# Reading an Interface Residue by Residue: A Nanobody on a Ferredoxin Subunit

## The starting design and how it sits

The target is the ferredoxin subunit of a non-heme iron oxygenase from Alicyclobacillaceae, a small protein of strands, helices and loops.

Target sequence: MTWIPIGKETEVPLAEMKRFTVEDTDIAVYHLNKGWYASIDLCTHQDCSLVEGEIENEEIVCPCHGGAFNIVTGKATRMPCVAPVETFPIRVVNGLIEVDFT

The binder is a nanobody, a single antibody domain that reaches its target mainly through three loops, CDR1, CDR2 and CDR3. Its residues are numbered sequentially along the chain, not by an antibody scheme.

Starting design: QVQLVESGGGLAKPGGSLRLSCVATGTISRNAVMGWYRQAPGKDRELVAEIFPFGSKDYADSVKGRFTISRDDAKNAVYLQMSDLKSEDTAVYYCNIVQSVADDPDGELEEYWGQGTRVTVSS

Structure prediction before any mutation:
Amino acid sequence: MTWIPIGKETEVPLAEMKRFTVEDTDIAVYHLNKGWYASIDLCTHQDCSLVEGEIENEEIVCPCHGGAFNIVTGKATRMPCVAPVETFPIRVVNGLIEVDFT
Amino acid sequence: QVQLVESGGGLAKPGGSLRLSCVATGTISRNAVMGWYRQAPGKDRELVAEIFPFGSKDYADSVKGRFTISRDDAKNAVYLQMSDLKSEDTAVYYCNIVQSVADDPDGELEEYWGQGTRVTVSS
């Protein structure tokens, strides 16, 4: 388990999300009431950025075709999305957002 | 044991430039967050700039556009290029390195500070 700091918690206010680029991979970070969550930012259906969509409760609605995923589990919840998005462990420590990519 | 050695401070005129350097002895994780803080007389220490493992940078509003932070992981070094210096930039500048303790579910951090290097901006 290797925690990598990617940014500060103040960059993602409650109920918001933000894209972070780590090496050549875009990561979506979500700040929900229940905590912090992270996934691949690229939608599995098409090459669309999930952070450009909308958060609806615990789901992220992809902006391109209206598919959605559960933010907590990465499971596709709305057609045309079928395959899940990859999720990553995330934590906030001393104001730093850290993600485990292993 | 990690030790941080700052250099590059000194006297500058308003509008001038200085380059601060900080070199760590010992082993620093490539996943460390590196930064510069400063403390002016009678004031609290404040963040000036920080740089994340993959090059994302954050700056205090007062230095945006004038200061540039950079890092060289091969040399265990972090730098602060200071341009368009103002009298308000007069302070002792401190290097800071923060890294996570591996496999720690409680999220403990290791934090290291340098001894400081003085920057004085006066006409």
């Amino acid at each position: 388990m290797t925690w990598i700091p990617i940014g500060k918690e103040t960059e993602v206010p409650l109920a918001e999300m933000k894209r972070f680029t780590v090496e050549d991979t875009d990561i979506a970070v979500y700040h929900l009431n229940k905590g912090w969550y992270a996934s691949i930012d690229l939608c599995t259906h098409q090459d669309c950025s999930l952070v450009e969509g909308e958060i609806e409760n615990e789901e992220i609605v992809c902006p391109c075709h209206g598919g959605a995923f559960n933010i907590v589990t990465g499971k596709a919840t709305r057609m045309p999305c079928v395959a899940p998005v990859e999720t990553f462990p995330i934590r906030v420590v001393n104001g730093l957002i850290e993600v485990d990519f292993t | 044991q990690v030790q941080l050695v700052e250099s590059g401070g000194g006297l500058a005129k308003p509008g001038g430039s200085l380059r601060l350097s900080c070199v760590a002895t010992g082993t620093i994780s490539r996943n460390a967050v590196m930064g510069w803080y400063r403390q002016a007389p009678g004031k609290d220490r404040e963040l000036v700039a920080e740089i994340f493992p993959f090059g994302s940078k954050d700056y205090a509003d007062s230095v945006k556009g004038r200061f540039t932070i950079s890092r060289d992981d091969a040399k265990n070094a972090v730098y602060l290029q200071m341009s368009d210096l103002k009298s308000e930039d007069t302070a002792v500048y401190y290097c800071n390195i923060v890294q996570s303790v591996a496999d720690d579910p409680d999220g403990e951090l290791e934090e290291y500070w340098g001894q400081g290097t003085r920057v004085t901006v006066s006409s």

Every structure here is a computer model, and every statement about binding is a prediction drawn from such models, not a measurement.

In the starting model, CDR2 covers the target's first strand. The binder's F52 lies along P5, I6, G7, K8 and L96 of the target, while F54 rests against I4, V22 and E23. Two acidic binder residues, E50 and D58, form salt bridges with the target's K8. From CDR1, V33 touches P5. CDR3 covers the other side: S100 hydrogen-bonds to E98, D103 to the backbone of M1, and L109 sits against V93 and N94. The backbone of D104 hydrogen-bonds to R91. This design is the first baseline.

## CDR1 and CDR2 at the first strand

The first mutant combines N31Y + A102G, one replacement in CDR1 and one in CDR3. Owing to this pair, the complex is predicted to strengthen, and both replacements enter the baseline. N31 only grazes target residues T2 to P5. Y31 settles against T2 and I4 and hydrogen-bonds to E23, and the neighboring R30 now forms a salt bridge with E23. A102 touches nothing steadily, and G102 merely brushes W3. The tyrosine probably helps by offering both an aromatic face and a polar hydroxyl, but this mutant alone cannot divide the credit.

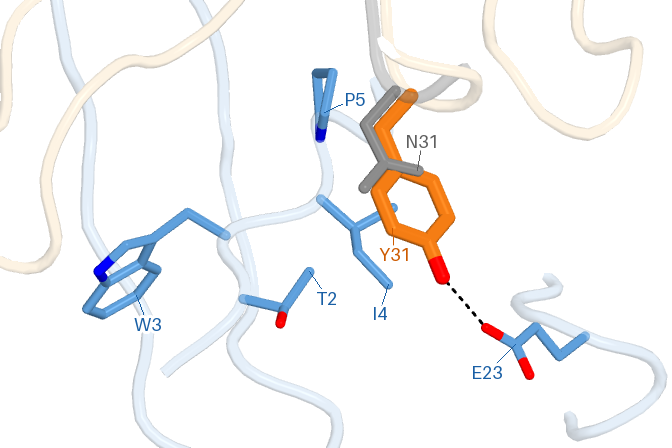
N31Y beside target residues T2, W3, I4, P5 and E23, with the old side chain in gray, the new one in orange and the target in blue. Only one of the repeated predictions is pictured each time, with dashes for its possible hydrogen bonds; the text counts only contacts that most of the models share.

The next mutant carries F54Q, in CDR2. Honestly, it looks like a large step backward in the predictions, so F54 stays. The phenylalanine lies against I4, V22 and E23 of the target; for Q54 the model finds no position it can trust. A likely reason is that a polar amide is a poor substitute for a large nonpolar ring beside I4 and V22.

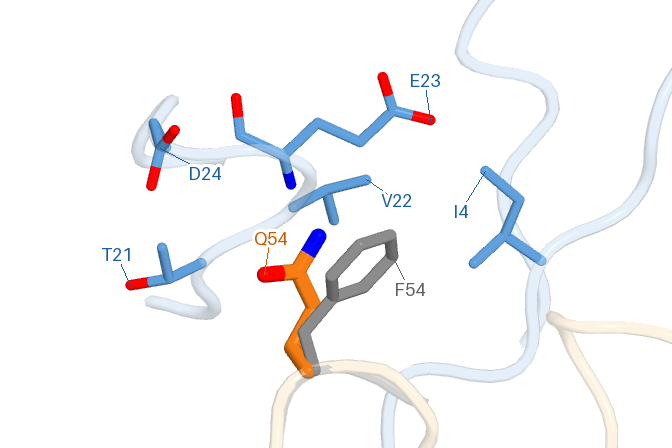
F54Q, laid onto the earlier design's pose, near target residues I4, T21, V22, E23 and D24.

S56N changes another CDR2 residue. With it installed, the binder is predicted to prove superior, and N56 joins the baseline. S56 has no steady partner on the target. The side chain of N56 hydrogen-bonds to the backbone of I6 and also to E11, on a helix. The amide's greater capacity for hydrogen bonding plausibly accounts for the gain.

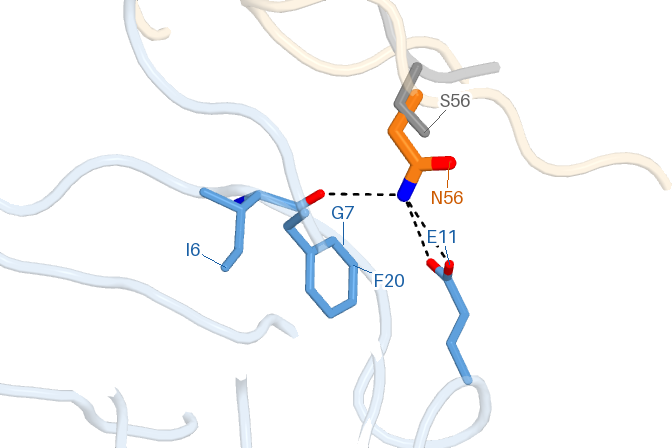
S56N near target residues I6, G7, E11 and F20.

## R91, E23 and the strand at E98

Two CDR3 replacements, Q99E + P105E, arrive together. The binder bearing them is predicted to stick to the target better than the running best, and both are kept. Neither residue 99 has a steady contact, before or after. P105 gives up a backbone hydrogen bond to the target's R91, and E105 only skims that residue. Meanwhile S100 and the backbone of G102 each gain a hydrogen bond to R91. Added negative charge near a positive arginine may help, though the model shows no direct salt bridge, and the two replacements are not separated.

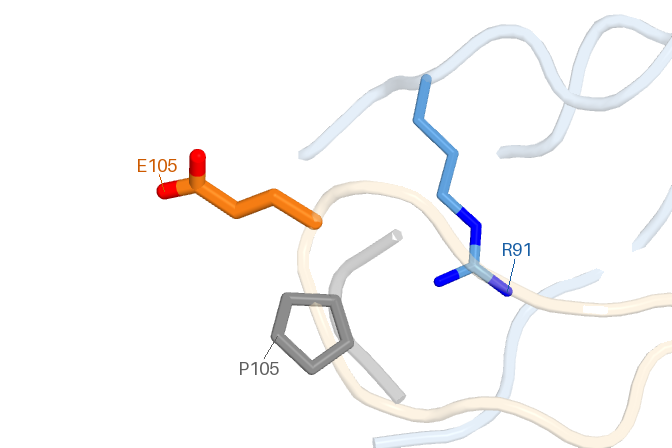
P105E near target residue R91.

Y31N returns CDR1 position 31 to its original asparagine, with the rest of the baseline unchanged. Owing to this replacement, the complex is predicted to weaken greatly, and Y31 stays. N31 loses the tyrosine's firm contacts with T2 and I4 and its hydrogen bond to E23, and R30's salt bridge with E23 goes too. P53 picks up a contact with I4. Asparagine lacks the aromatic ring, which probably matters here. This mutant isolates the position: in this background, the tyrosine itself carries much of the predicted binding.

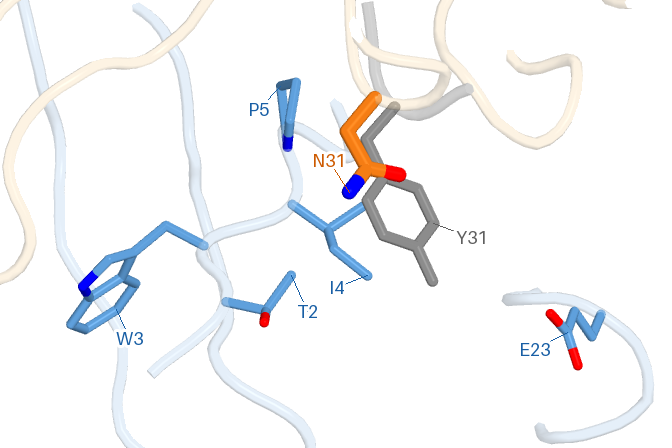
Y31N near target residues T2, W3, I4, P5 and E23.

S100Q lengthens a CDR3 side chain. Honestly, the mutant looks like a step backward by prediction, and S100 is retained. The serine hydrogen-bonds to both R91 and E98 of the target, whereas Q100 only grazes them and W3. The backbone of G102 loses its bond to R91, and L109 loses V93, while the backbone of G107 gains a bond to N94. Glutamine can hydrogen-bond, so its extra bulk is the likelier problem.

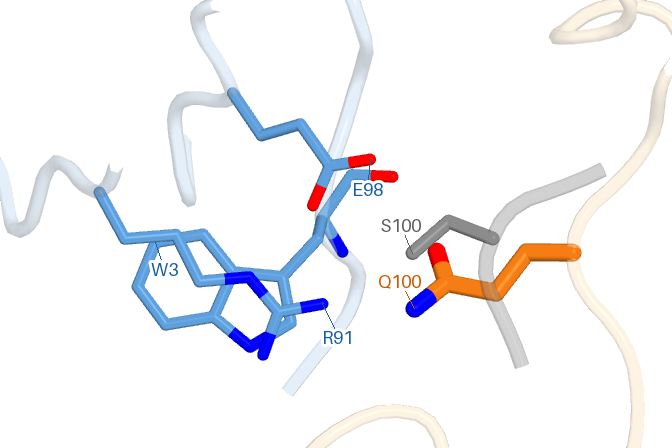
S100Q near target residues W3, R91 and E98.

L109P alters the nonpolar end of CDR3. With it installed, the binder is predicted to prove inferior, and the leucine remains. L109 sits against V93, N94 and L96; P109 merely skims N94. Y31's hydrogen bond to E23 and the D104 backbone bond to R91 also disappear. New contacts form elsewhere, from P53 to I4, D103 to W3 and E105 to R91, but they do not appear to compensate. Proline's smaller nonpolar surface is a plausible cause.

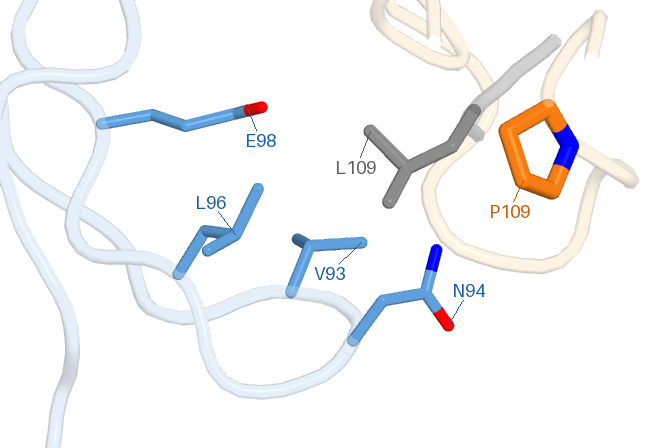
L109P near target residues V93, N94, L96 and E98.

## CDR2 and the charged rim

P53A trims a CDR2 residue that sits between F52 and F54 in the sequence. The binder bearing it is predicted to stick to the target better than the running best, and A53 is carried forward. Yet P53 only grazes the target's P5, and A53 has no steady contact at all. The contacts do not explain this gain.

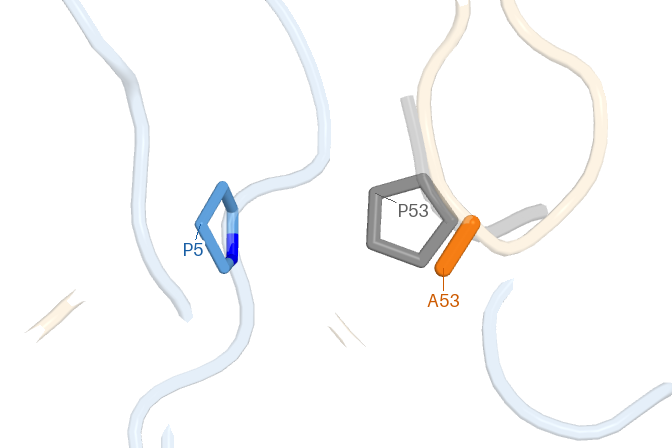
P53A near target residue P5.

R30N + E105Q removes a positive charge from CDR1 and a negative one from CDR3. Owing to the pair, the complex is predicted to weaken, and neither is kept. R30 forms a salt bridge with the target's E23; N30 has no steady contact. Q105, by contrast, gains a side-chain hydrogen bond to the backbone of I90. Losing the charge pair at E23 is a reasonable suspect, but the two effects cannot be separated.

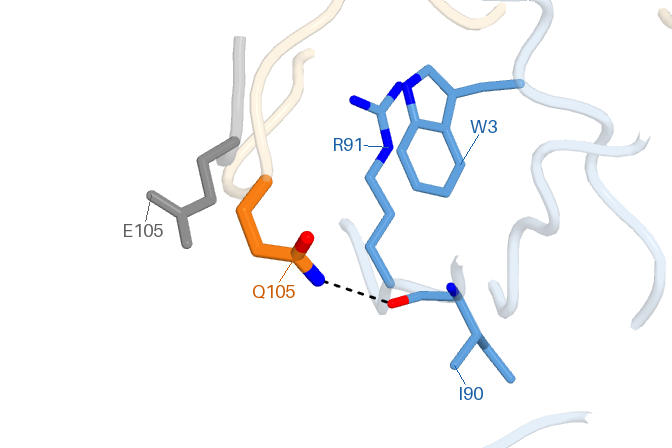
E105Q near target residues W3, I90 and R91.

F54H keeps a ring at CDR2 position 54 but makes it more polar. Honestly, the mutant looks like a large step backward in the predictions, and F54 stays. H54 is not idle: it hydrogen-bonds to the backbone of I6 and lies against I6, T21 and V22. It loses F54's contacts with I4 and E23, although Y31 gains one with E23. The new hydrogen bond seems not to repay the loss of a larger, fully nonpolar ring.

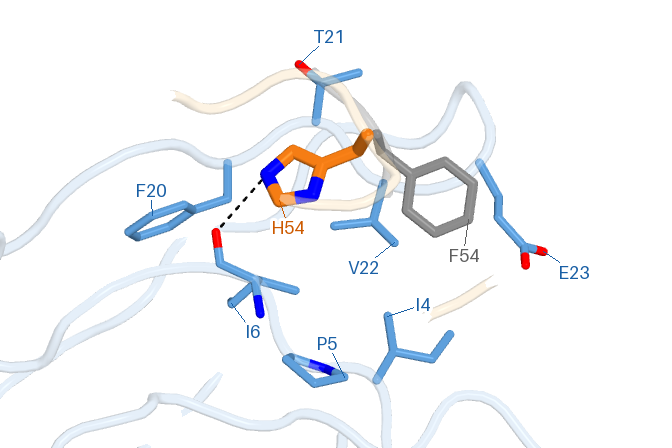
F54H near target residues I4, P5, I6, F20, T21, V22 and E23.

## CDR3 and CDR1 side by side

S100G strips the side chain from CDR3 position 100. With it installed, the binder is predicted to prove far inferior, so the serine stays. In the current baseline, S100 rests on P5 and hydrogen-bonds to R91 and E98. G100 holds none of these, and L109 loses V93 and L96 as well. Glycine has no hydroxyl to offer, which fits the missing hydrogen bonds.

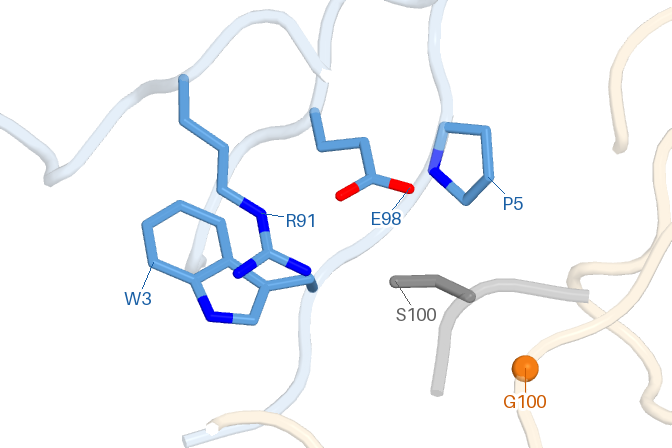
S100G near target residues W3, P5, R91 and E98.

Y31M + L109W replaces one residue in CDR1 and one in CDR3. The binder bearing both is predicted to stick to the target far worse than the running best, and both are dropped. Y31 had held T2, I4 and E23, and L109 had held V93 and L96; the model cannot place either newcomer reliably. Methionine lacks tyrosine's hydroxyl and tryptophan is much bulkier than leucine, but the blame cannot be divided.

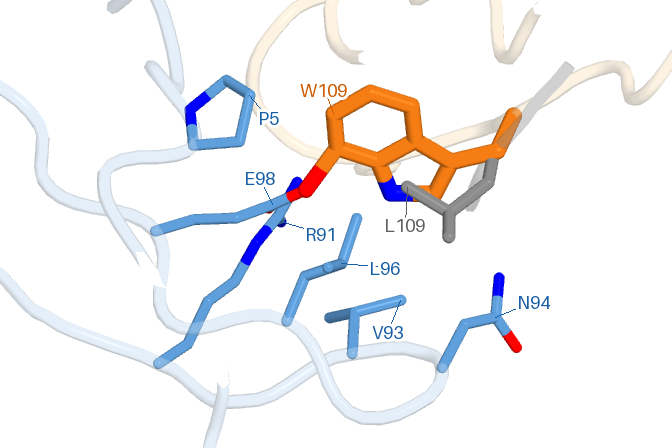
L109W near target residues P5, R91, V93, N94, L96 and E98.

Y31I + E50Q pairs CDR1 with CDR2. Owing to these replacements, the complex is predicted to weaken greatly, and the baseline is unchanged. Isoleucine has neither ring nor hydroxyl to replace Y31's contacts, and neutral glutamine cannot maintain E50's salt bridge with K8. Neither new side chain has a dependable modeled position, and their separate costs are unknown.

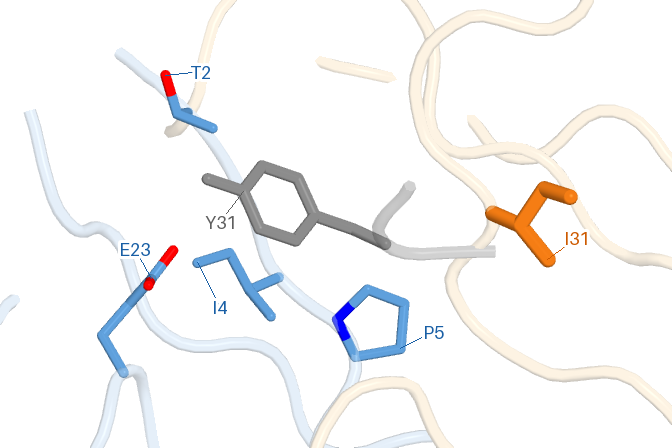
Y31I, laid onto the earlier design's pose, near target residues T2, I4, P5 and E23.

S100Y places a large aromatic residue in CDR3. Honestly, the mutant looks like a large step backward by prediction, and S100 remains. Y100 keeps a hydrogen bond to E98 and lies against it, but loses P5 and R91. The backbone bond to R91 passes from D104 to E105, and L109 loses V93 and L96. The bulky ring probably disturbs an arrangement that suits a small residue.

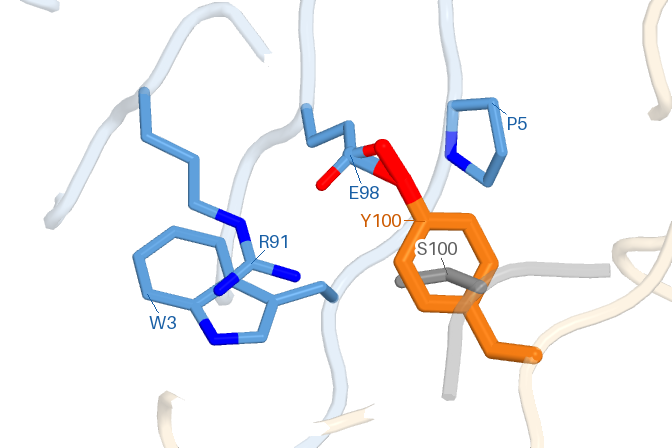
S100Y near target residues W3, P5, R91 and E98.

## Pairs across the loops

F54T + D103S joins a CDR2 replacement to one in CDR3. With both installed, the binder is predicted to prove far inferior, and neither is kept. T54 touches I6 and V22 but not I4 or E23, and F52 loses K8. D103 only skimmed M1, W3 and R91; S103 makes a backbone hydrogen bond to R91, and D104 gains contact with M1. Threonine's much smaller nonpolar surface may be the main cost, though the pairing leaves doubt.

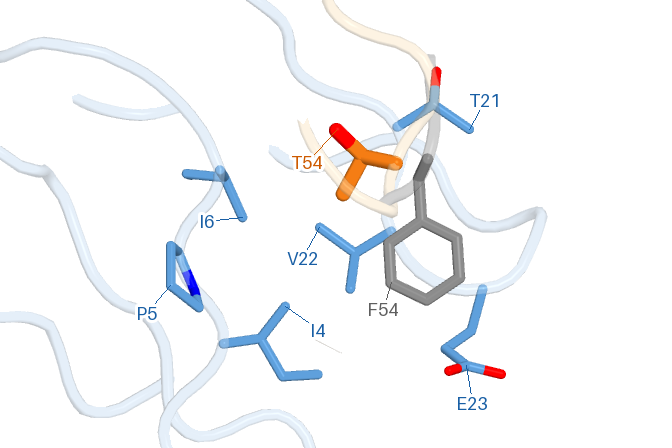
F54T near target residues I4, P5, I6, T21, V22 and E23.

N56Q + L109I makes two conservative-looking changes, in CDR2 and CDR3. The binder bearing them is predicted to stick to the target far worse than the running best, and both are rejected. Q56 keeps the hydrogen bond to E11 but loses the one to the backbone of I6. I109 touches N94 in place of V93 and L96. Hydrogen bonds from Y31 to E23 and from S100 to R91 also vanish. Similar chemistry in a different shape may not fit, but which change costs more is unclear.

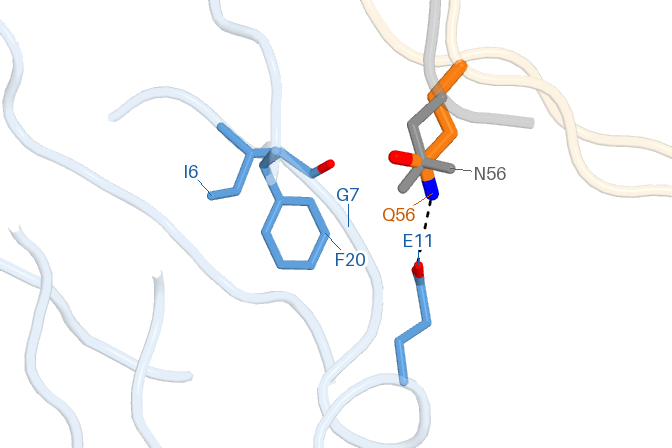
N56Q near target residues I6, G7, E11 and F20.

R30Y + S100P changes CDR1 and CDR3. Owing to the pair, the complex is predicted to weaken greatly, and the baseline stands. Y30 finds no steady partner in place of R30's salt bridge with E23. P100 still rests on P5 but loses the hydrogen bonds to R91 and E98, and L109 loses L96. Neither newcomer supplies the charge or hydroxyl it replaces, a likely but unapportioned cause.

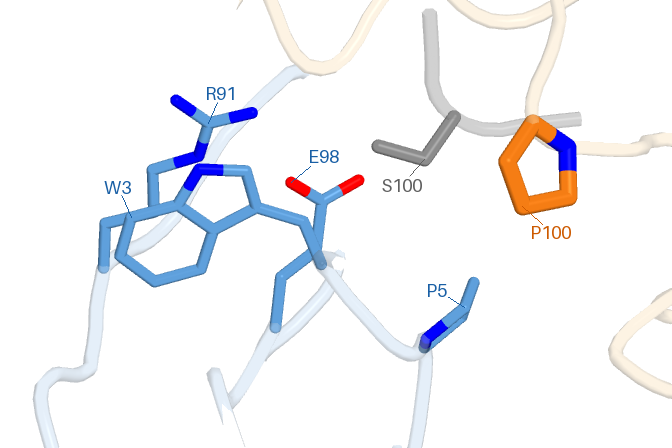
S100P near target residues W3, P5, R91 and E98.

## The best design

The best design is the P53A mutant, which carries N31Y, A102G, S56N, Q99E, P105E and P53A together. It is predicted to bind far better than the starting design, with a confidently modeled interface.

Best design: QVQLVESGGGLAKPGGSLRLSCVATGTISRYAVMGWYRQAPGKDRELVAEIFAFGNKDYADSVKGRFTISRDDAKNAVYLQMSDLKSEDTAVYYCNIVESVGDDEDGELEEYWGQGTRVTVSS

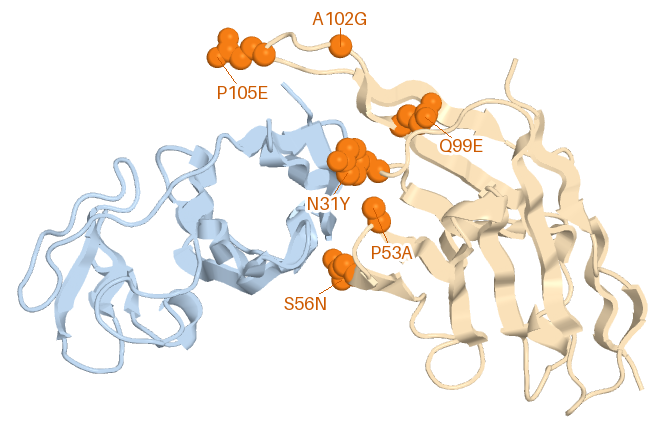
The whole final complex, with the target in pale blue, the binder in pale orange and the side chains that differ from the start as orange spheres.

## What this target wants from a binder

The predictions favor a large nonpolar ring at binder position 54, against the target's I4 and V22. Glutamine and histidine each fail there alone, and threonine fails in a pair. At position 31 they favor tyrosine, which meets T2, I4 and E23. Asparagine is much worse on its own; methionine and isoleucine were tried only alongside other changes.

Position 100 calls for a small side chain with a hydroxyl, able to reach R91 and E98. Glycine, glutamine and tyrosine each lose ground, as does proline in a pair. Position 109 favors leucine against V93 and L96: proline is worse alone, while tryptophan and isoleucine appear only in losing pairs.

At position 56, asparagine improves on serine by bonding to I6 and E11; glutamine's failure is clouded by its partner. Charge should oppose charge: R30 faces E23, and E50 and D58 face K8. Losing the charge at 30 or 50 coincides with weaker predicted binding, but always beside another replacement, and D58 is untested. The gain from acidic residues at 99 and 105 belongs to the pair, and the value of G102 is unresolved. Alanine at 53 helps for reasons the contacts do not show.

Above all, the predictions advise against trading F54 or Y31 for smaller or more polar side chains, crowding position 100, or counting a new hydrogen bond as payment for lost nonpolar contact.